User: A methionine on a short helix, flanked by arginines, marks this site on a bacterial peptidase. The binder is a 69-residue minibinder.

Target sequence: MELGGGRGGQPQTIRALRGRSRPFPNRHRGPSPAYLCAGDRPASLGGDDMSGVLALVGGGEWTDGCTFDHELLEASGGGAVLVVPTAAAYENHEKHVVAARNWFESLGASIAVLDVYTRRDALEDASIAAANSASFVYFCDGSPMHLRSVLKDTALWDTIVQRWREGMVLAGAGAGAVVMCDHMVDPRGGAFTVGLGLATRLSVIPRYNLWSPEKSHRTVKLAPPGLVVAGVPEHTALLRDAHGAWRAAGTGPVDVFLHGEKVGLDALPGENE

Starting binder: SLLAEIKELLEKILSGEITDPDELERLVHKAVIKYEKSDPDDDDDDPEYPDILEESIDIANDAINEALA

Structure prediction before any mutation:
Amino acid sequence: MELGGGRGGQPQTIRALRGRSRPFPNRHRGPSPAYLCAGDRPASLGGDDMSGVLALVGGGEWTDGCTFDHELLEASGGGAVLVVPTAAAYENHEKHVVAARNWFESLGASIAVLDVYTRRDALEDASIAAANSASFVYFCDGSPMHLRSVLKDTALWDTIVQRWREGMVLAGAGAGAVVMCDHMVDPRGGAFTVGLGLATRLSVIPRYNLWSPEKSHRTVKLAPPGLVVAGVPEHTALLRDAHGAWRAAGTGPVDVFLHGEKVGLDALPGENE
Amino acid sequence: SLLAEIKELLEKILSGEITDPDELERLVHKAVIKYEKSDPDDDDDDPEYPDILEESIDIANDAINEALA
Repeated sequence: MELGGGRGGQPQTIRALRGRSRPFPNRHRGPSPAYLCAGDRPASLGGDDMSGVLALVGGGEWTDGCTFDHELLEASGGGAVLVVPTAAAYENHEKHVVAARNWFESLGASIAVLDVYTRRDALEDASIAAANSASFVYFCDGSPMHLRSVLKDTALWDTIVQRWREGMVLAGAGAGAVVMCDHMVDPRGGAFTVGLGLATRLSVIPRYNLWSPEKSHRTVKLAPPGLVVAGVPEHTALLRDAHGAWRAAGTGPVDVFLHGEKVGLDALPGENE
Repeated sequence: SLLAEIKELLEKILSGEITDPDELERLVHKAVIKYEKSDPDDDDDDPEYPDILEESIDIANDAINEALA
């Protein structure tokens, strides 16, 4: 096997770049719009000090079995679902949009599309404005590394995070769920990279029902110290309510791991973690 | 190899050889998709590959941001 020998590369040079902060980067959230300071948040947003609902969907999104989508629509107040096809930019993203439209129309809702496919698109003022007016944002499945590449350190992502902290419903399926985590599980298994960090001290394995026990065991054993890893099957979501409490919804079950051992859902990081 | 391709991309970005943001985006996407669809056995199960790719993506994004500024 030629892959096992003579690797060209400079691991030590790349290691120097990787000499950044701890394995659980305490991700600094980018500055909010000019009106906010971390210690002096405005008075309650409409009498409500709570974030929106967060849904991390394992897959099979927008098909029968995704019963939690009724809850998400109710929580959002029934406005159009802003579908973000970015993760599928080069993987037939129109199919995802058609599926979302058909599904949400069957539930009595409409969709709008955030036309962001590249980093250039994410930097456009129009993209940021669309996100700023949304009540429900839903990220499609696709490539988690591409999605992260488009969103990382952008005002678009900062706006989505701020809107969610103000009560907007936020969901992501597959790559869309993975990218929001502290660490992104590698879709090939056996590795983790740094996510966008909205869900702290958490990583999800999407499409968990399709992972062999060997693949999941190997992956869970390599999780950074203190990282909670949740296996989320298709037609299943981890839902974080406005108070920061987690539960599983849909087909399930969700398996949760900490330090290589299977644990209960009560290990999922709470609001203060 | 995939690692060599990533390092070559990084060197081109650092040297200023590639400055067009659309080309940078395309090359980053190509590397990402190739990695995500590869067989782990072909990559020698080296756990550093995703970290190296992620670092290369971050550096390329900095260059994209500068080109669009």

How do they fit together?

Expert: That methionine is the target's M145, and the binder's second and third helices lie against it. All structures and binding effects here come from computation, not measurement. Each design alters the best binder so far, the parent, and is compared with it.

User: Does E54->G weaken or strengthen the association?

Expert: It is predicted to weaken it. In the binder's third helix, E54 forms a salt bridge with target R148, rests against T193 and V194, and hydrogen-bonds to the V194 backbone. Glycine, lacking a side chain, only grazes target M145 and R148, and the binder shifts. The lost anchoring probably explains the drop.

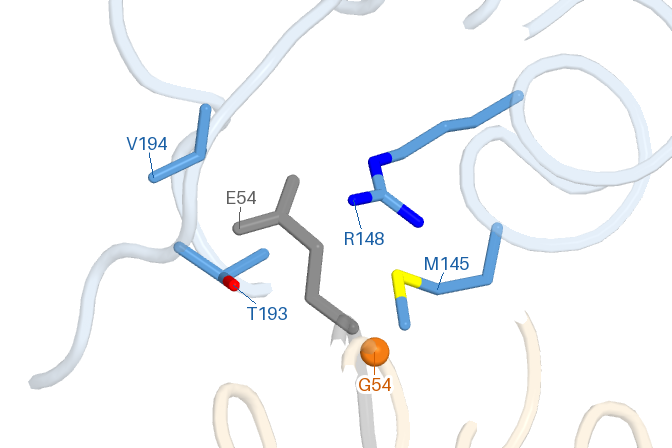
E54->G, with the old side chain in gray, the new residue in orange, and target M145, R148, T193 and V194 in blue. In every panel, a dashed line is a polar contact in that particular model; the text counts only contacts that most of the models share.

User: Would D22->E be a gain or a loss for binding?

Expert: A predicted loss. D22, in the binder's second helix, pairs with target R120. Glutamate has the same charge but finds no lasting partner, and the pose moves. Its extra methylene may carry the carboxylate out of position.

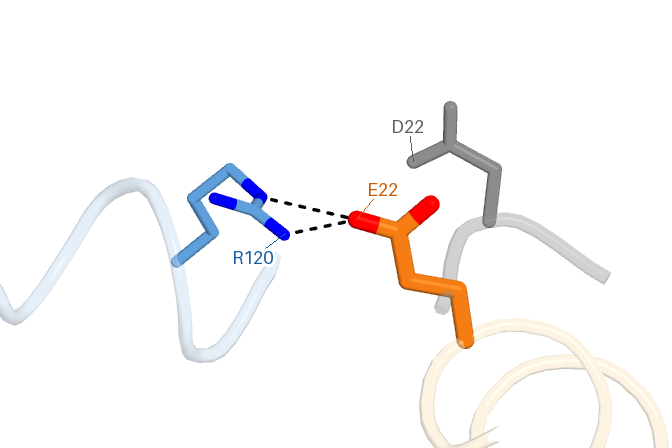
D22->E beside target R120.

User: In which direction does I52->T shift affinity?

Expert: Neither; predicted affinity is about unchanged, and the parent stays. Neither side chain at this third-helix position engages the target consistently. The binder resettles, bringing its E25 and H29 against target H146 while its E54 loses hold of target V194, changes that may cancel.

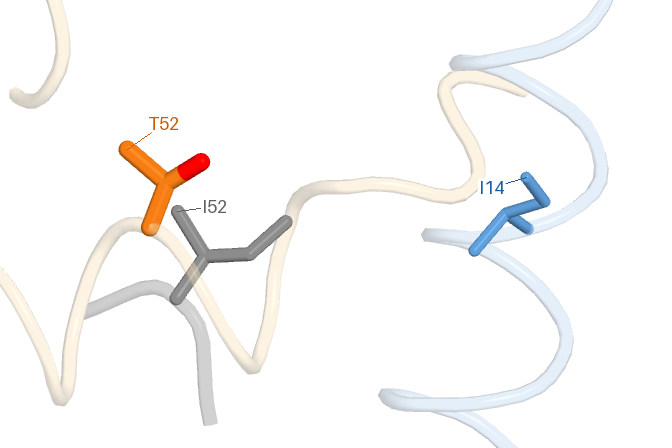
I52->T with target I14.

User: Suppose someone swaps in E36->T/Y49->E. Is that an upgrade?

Expert: No, a large predicted downgrade. Binder E36, in the second helix, hydrogen-bonds to target S143 and the M145 backbone, while binder Y49, in the third, has no stable contact. This design cannot be placed reliably on the target, so its contacts are unknown. Threonine may be too short to replace those bonds, but either substitution could be responsible.

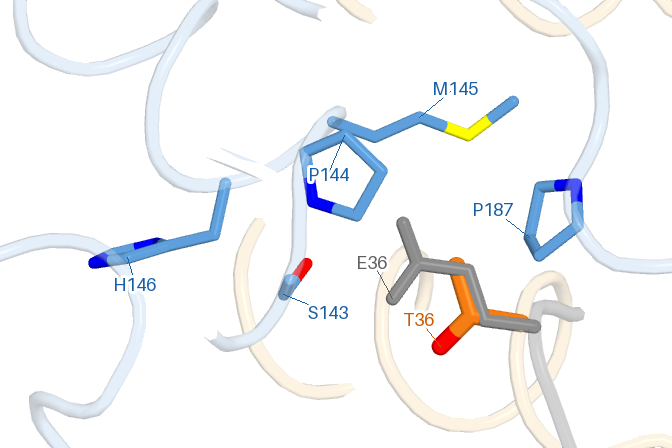
E36->T laid onto the parent's pose, with target S143, P144, M145, H146 and P187.

User: What's the binding outcome of S56->I?

Expert: A predicted improvement, and this design becomes the parent. Neither residue at this third-helix position holds on to the target, so direct contacts don't explain it. The pose adjusts: binder H29 gains a hydrogen bond to target H146 and binder I33 meets target E91, while some packing against target V194 and K152 goes. Isoleucine may act indirectly, by changing how the helices sit.

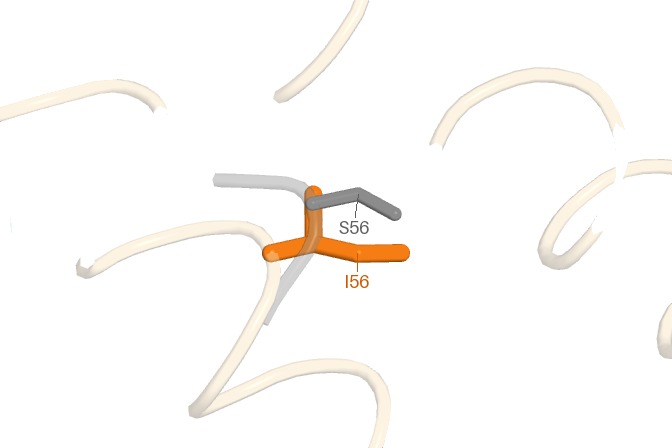
S56->I, with no target residue near enough to draw.

User: Does E36->I weaken or strengthen the association?

Expert: It weakens it greatly in the prediction. The parent's E36 nestles among target S143, P144, M145 and P187, hydrogen-bonding to S143 and the M145 backbone. Isoleucine retains only contact with S143, and the binder moves. A branched hydrocarbon cannot accept hydrogen bonds, which this spot appears to require.

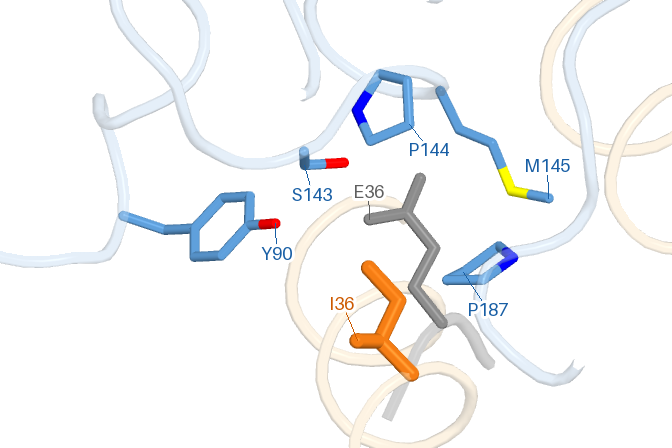
E36->I among target Y90, S143, P144, M145 and P187.

User: Would D22->V be a gain or a loss?

Expert: A loss, as modelled. The salt bridge to target R120 disappears, valine picks up nothing in its place, and the pose changes. Since glutamate also falls short here, both the charge and the length of aspartate seem to matter.

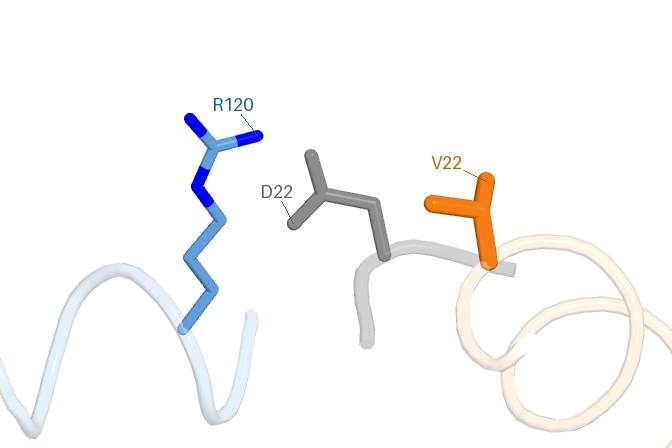
D22->V beside target R120.

User: Predict the direction in which D43->E shifts affinity.

Expert: Upward; computed affinity rises, making this the new parent. In the binder's loop, D43 pairs with target R188, whereas E43 has no regular partner. As the binder repositions, its D45 takes over the salt bridge and its E54 regains packing against target V194. The benefit may come from this rearrangement.

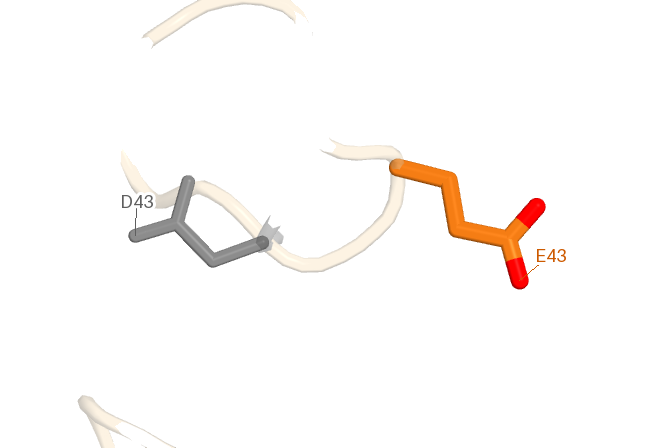
D43->E, with the old binder laid onto the new pose and no target residue near enough to draw.

User: Suppose someone swaps in P50->Y. Is that an upgrade?

Expert: No, a predicted downgrade. P50, early in the binder's third helix, touches target A191. Tyrosine spreads further, across target M145, D186, F192 and T193 as well, but the binder shifts and its E54 loses both packing and the backbone hydrogen bond at target V194. The bulky ring plausibly displaces something more valuable than it adds.

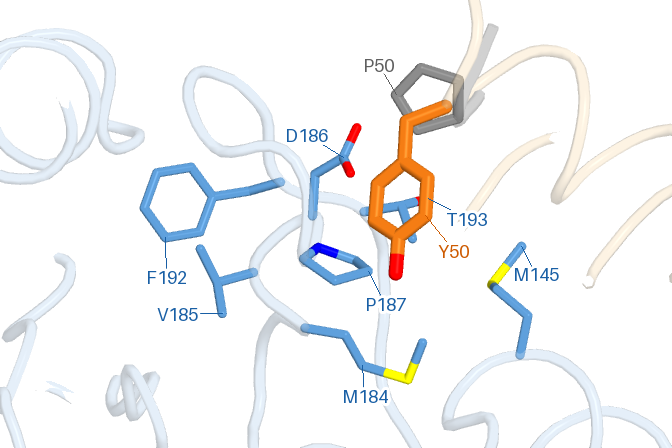
P50->Y, with the old binder laid onto the new pose, near target M145, D186, F192 and T193.

User: What's the binding outcome of V32->L/D62->F?

Expert: A predicted reduction. In the second helix, binder V32 lies against target M145, and leucine also reaches H146. In the third, binder D62 pairs with target R20, and phenylalanine makes no lasting contact. Losing that salt bridge may outweigh the added packing, though the two effects cannot be separated.

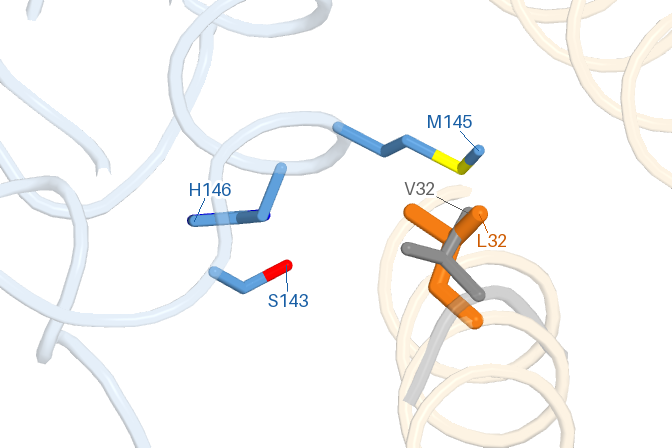
V32->L with target S143, M145 and H146.

User: Does E36->R weaken or strengthen the association?

Expert: It is expected to weaken it sharply. In this parent, E36 hydrogen-bonds to target S143 and leans on P187. In a shifted pose, arginine forms a salt bridge with target E91 and a hydrogen bond to the G142 backbone, but touches S143 without bonding to it. Together with the isoleucine design, this suggests that S143 needs a hydrogen-bond acceptor opposite it.

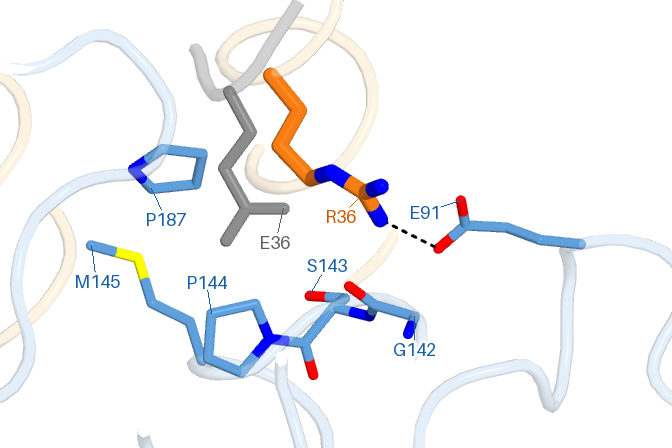
E36->R among target E91, G142, S143, M145 and P187.

User: Would I57->P be a gain or a loss?

Expert: A large predicted loss. Binder I57 sits against target M145 and S149, while proline merely brushes R148. The pose changes, and contacts from binder D45, P50 and E54 go too. Proline lacks the backbone hydrogen that a helix needs, so it probably distorts the third helix besides removing hydrophobic packing.

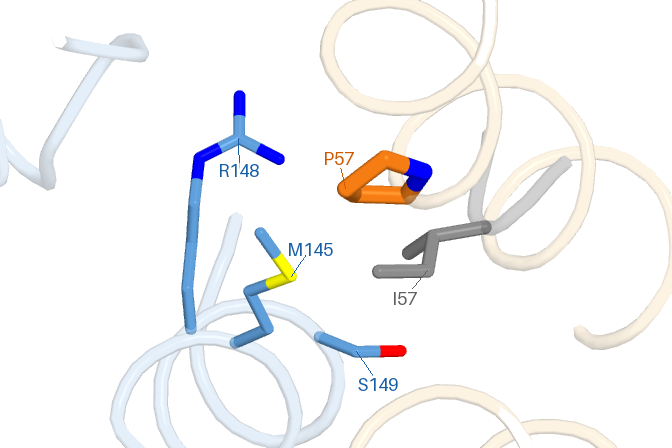
I57->P with target M145, R148 and S149.

User: In which direction does K7->E/N65->D shift affinity?

Expert: Upward in the prediction, and both substitutions pass into the parent. In the binder's first helix, K7 has no settled contact, but E7 lies against target Q10 and I14. In the third, N65 hydrogen-bonds to target R119, and D65 makes that a salt bridge. Binder E48 also meets target R18. Added negative charge plausibly suits this arginine-rich surface, but neither substitution can be credited alone.

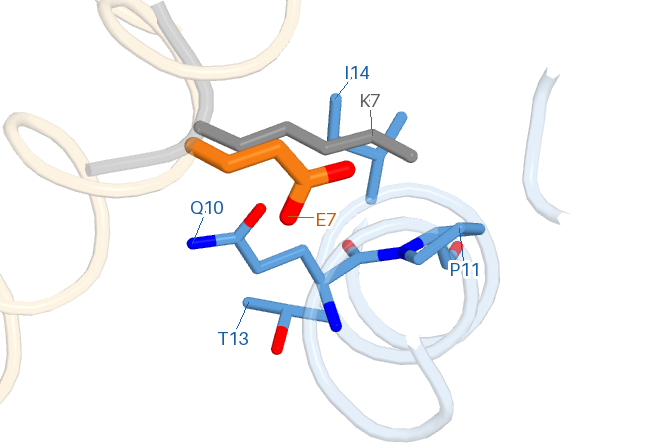
K7->E, with the old binder laid onto the new pose, near target Q10, P11, T13 and I14.

User: Suppose someone swaps in D45->V. Is that an upgrade?

Expert: No, a modelled downgrade. Binder D45 supplies the loop's salt bridge to target R188, which valine only skims. Other contacts reshuffle: binder D58 pairs with target K152, while packing against target Y90, R18 and A191 is lost. The loop appears to benefit from an acid facing R188.

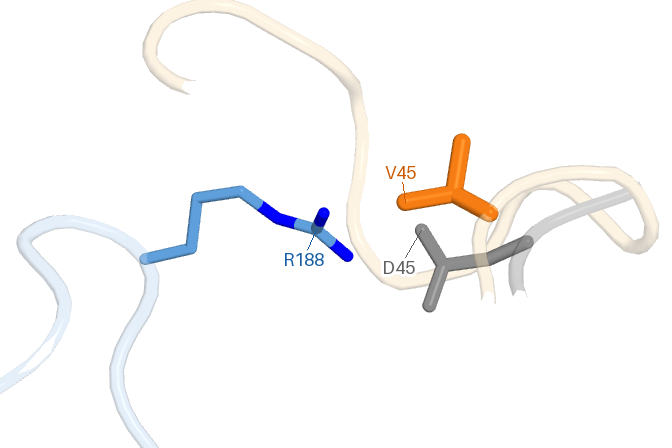
D45->V beside target R188.

User: What's the binding outcome of Y35->K?

Expert: A large predicted reduction. From the second helix, binder Y35 rests against target M145, D186 and R188 and hydrogen-bonds to the latter two. Lysine gives up all of this and puts a positive charge near R188. Lost ring packing, lost bonds and repulsion probably combine, and new contacts elsewhere don't compensate.

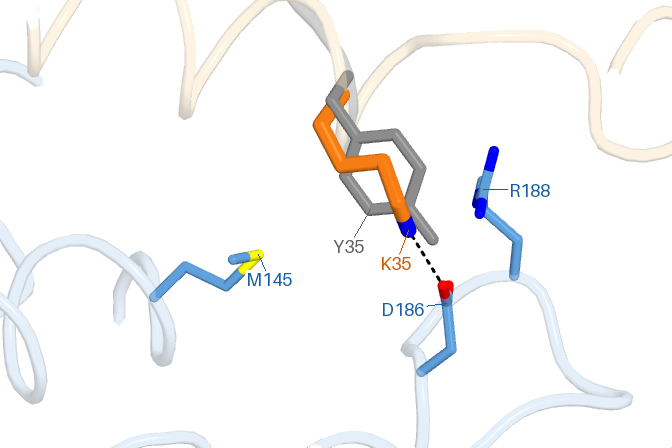
Y35->K with target M145, D186 and R188.

User: Does R26->A weaken or strengthen the association?

Expert: It is predicted to do neither, so the parent is kept. Binder R26, in the second helix, lies against target Y90, which alanine scarcely reaches. Meanwhile the first helix gains contacts with target P11 and T13. Either the arginine contributes little or those gains offset its removal.

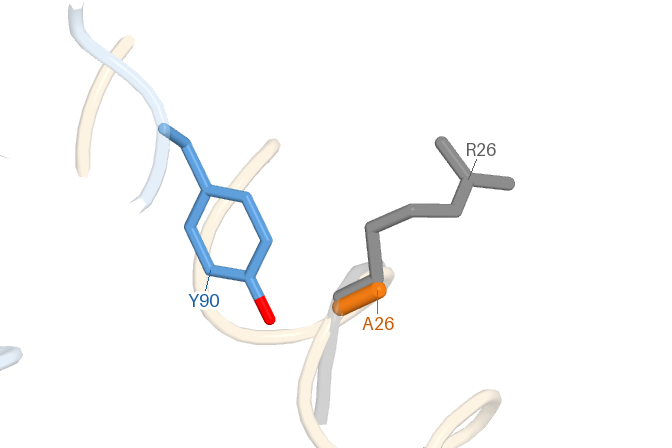
R26->A beside target Y90.

User: Would H29->M be a gain or a loss?

Expert: Neither one in the prediction, and the parent stands. Histidine and methionine at this second-helix position both fit against target Y90 and H146, suggesting that filling the space matters more than histidine's polarity. Binder E7 and N61 gain hydrogen bonds without a clear net benefit.

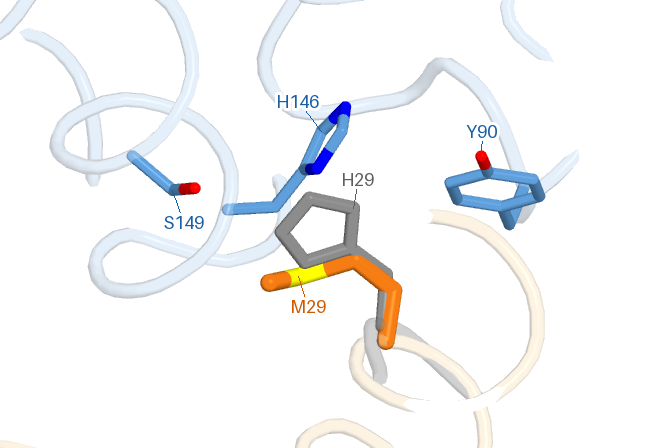
H29->M with target Y90, H146 and S149.

User: Which design is best overall?

Expert: The one carrying K7->E/D43->E/S56->I/N65->D. It is predicted to bind far better than the starting design, and its interface is modelled with confidence.

Its sequence: SLLAEIEELLEKILSGEITDPDELERLVHKAVIKYEKSDPDDEDDDPEYPDILEEIIDIANDAIDEALA

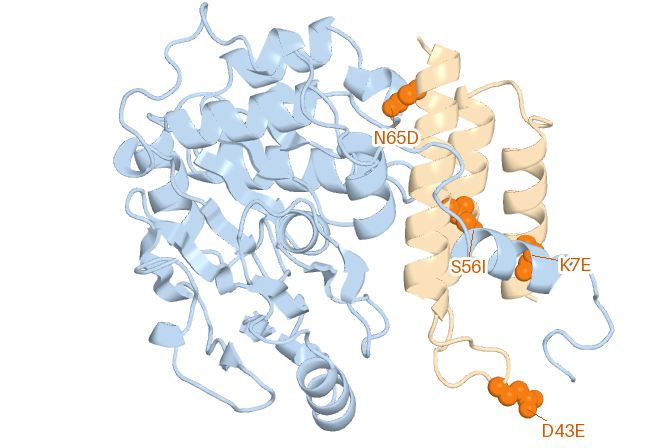
The whole final complex, with the target pale blue, the binder pale orange, and side chains that differ from the start as orange spheres.

User: What does this target want from a binder?

Expert: The predictions favor a close fit around target M145. On the binder, that means an aromatic, hydrogen-bonding Y35 facing target D186 and R188, an acceptor at E36 for target S143, and a hydrophobic, helix-compatible residue such as I57.

Around that center, they favor well-placed acids opposite the target's arginines: binder D22 for R120, where even glutamate falls short, D45 for R188, and E54 for R148 and the target's V194 backbone. Binder E7 and D65 are favored as a pair, while I56 and E43 seem to help indirectly. Binder positions 26 and 29 tolerate alanine and methionine, respectively.

The predictions argue against stripping those acids, putting lysine at binder position 35, giving position 36 a hydrophobic or basic side chain, crowding position 50 with a large ring, or placing proline in the middle of the third helix. Extra contacts are not favored when they cost a well-placed hydrogen bond or salt bridge.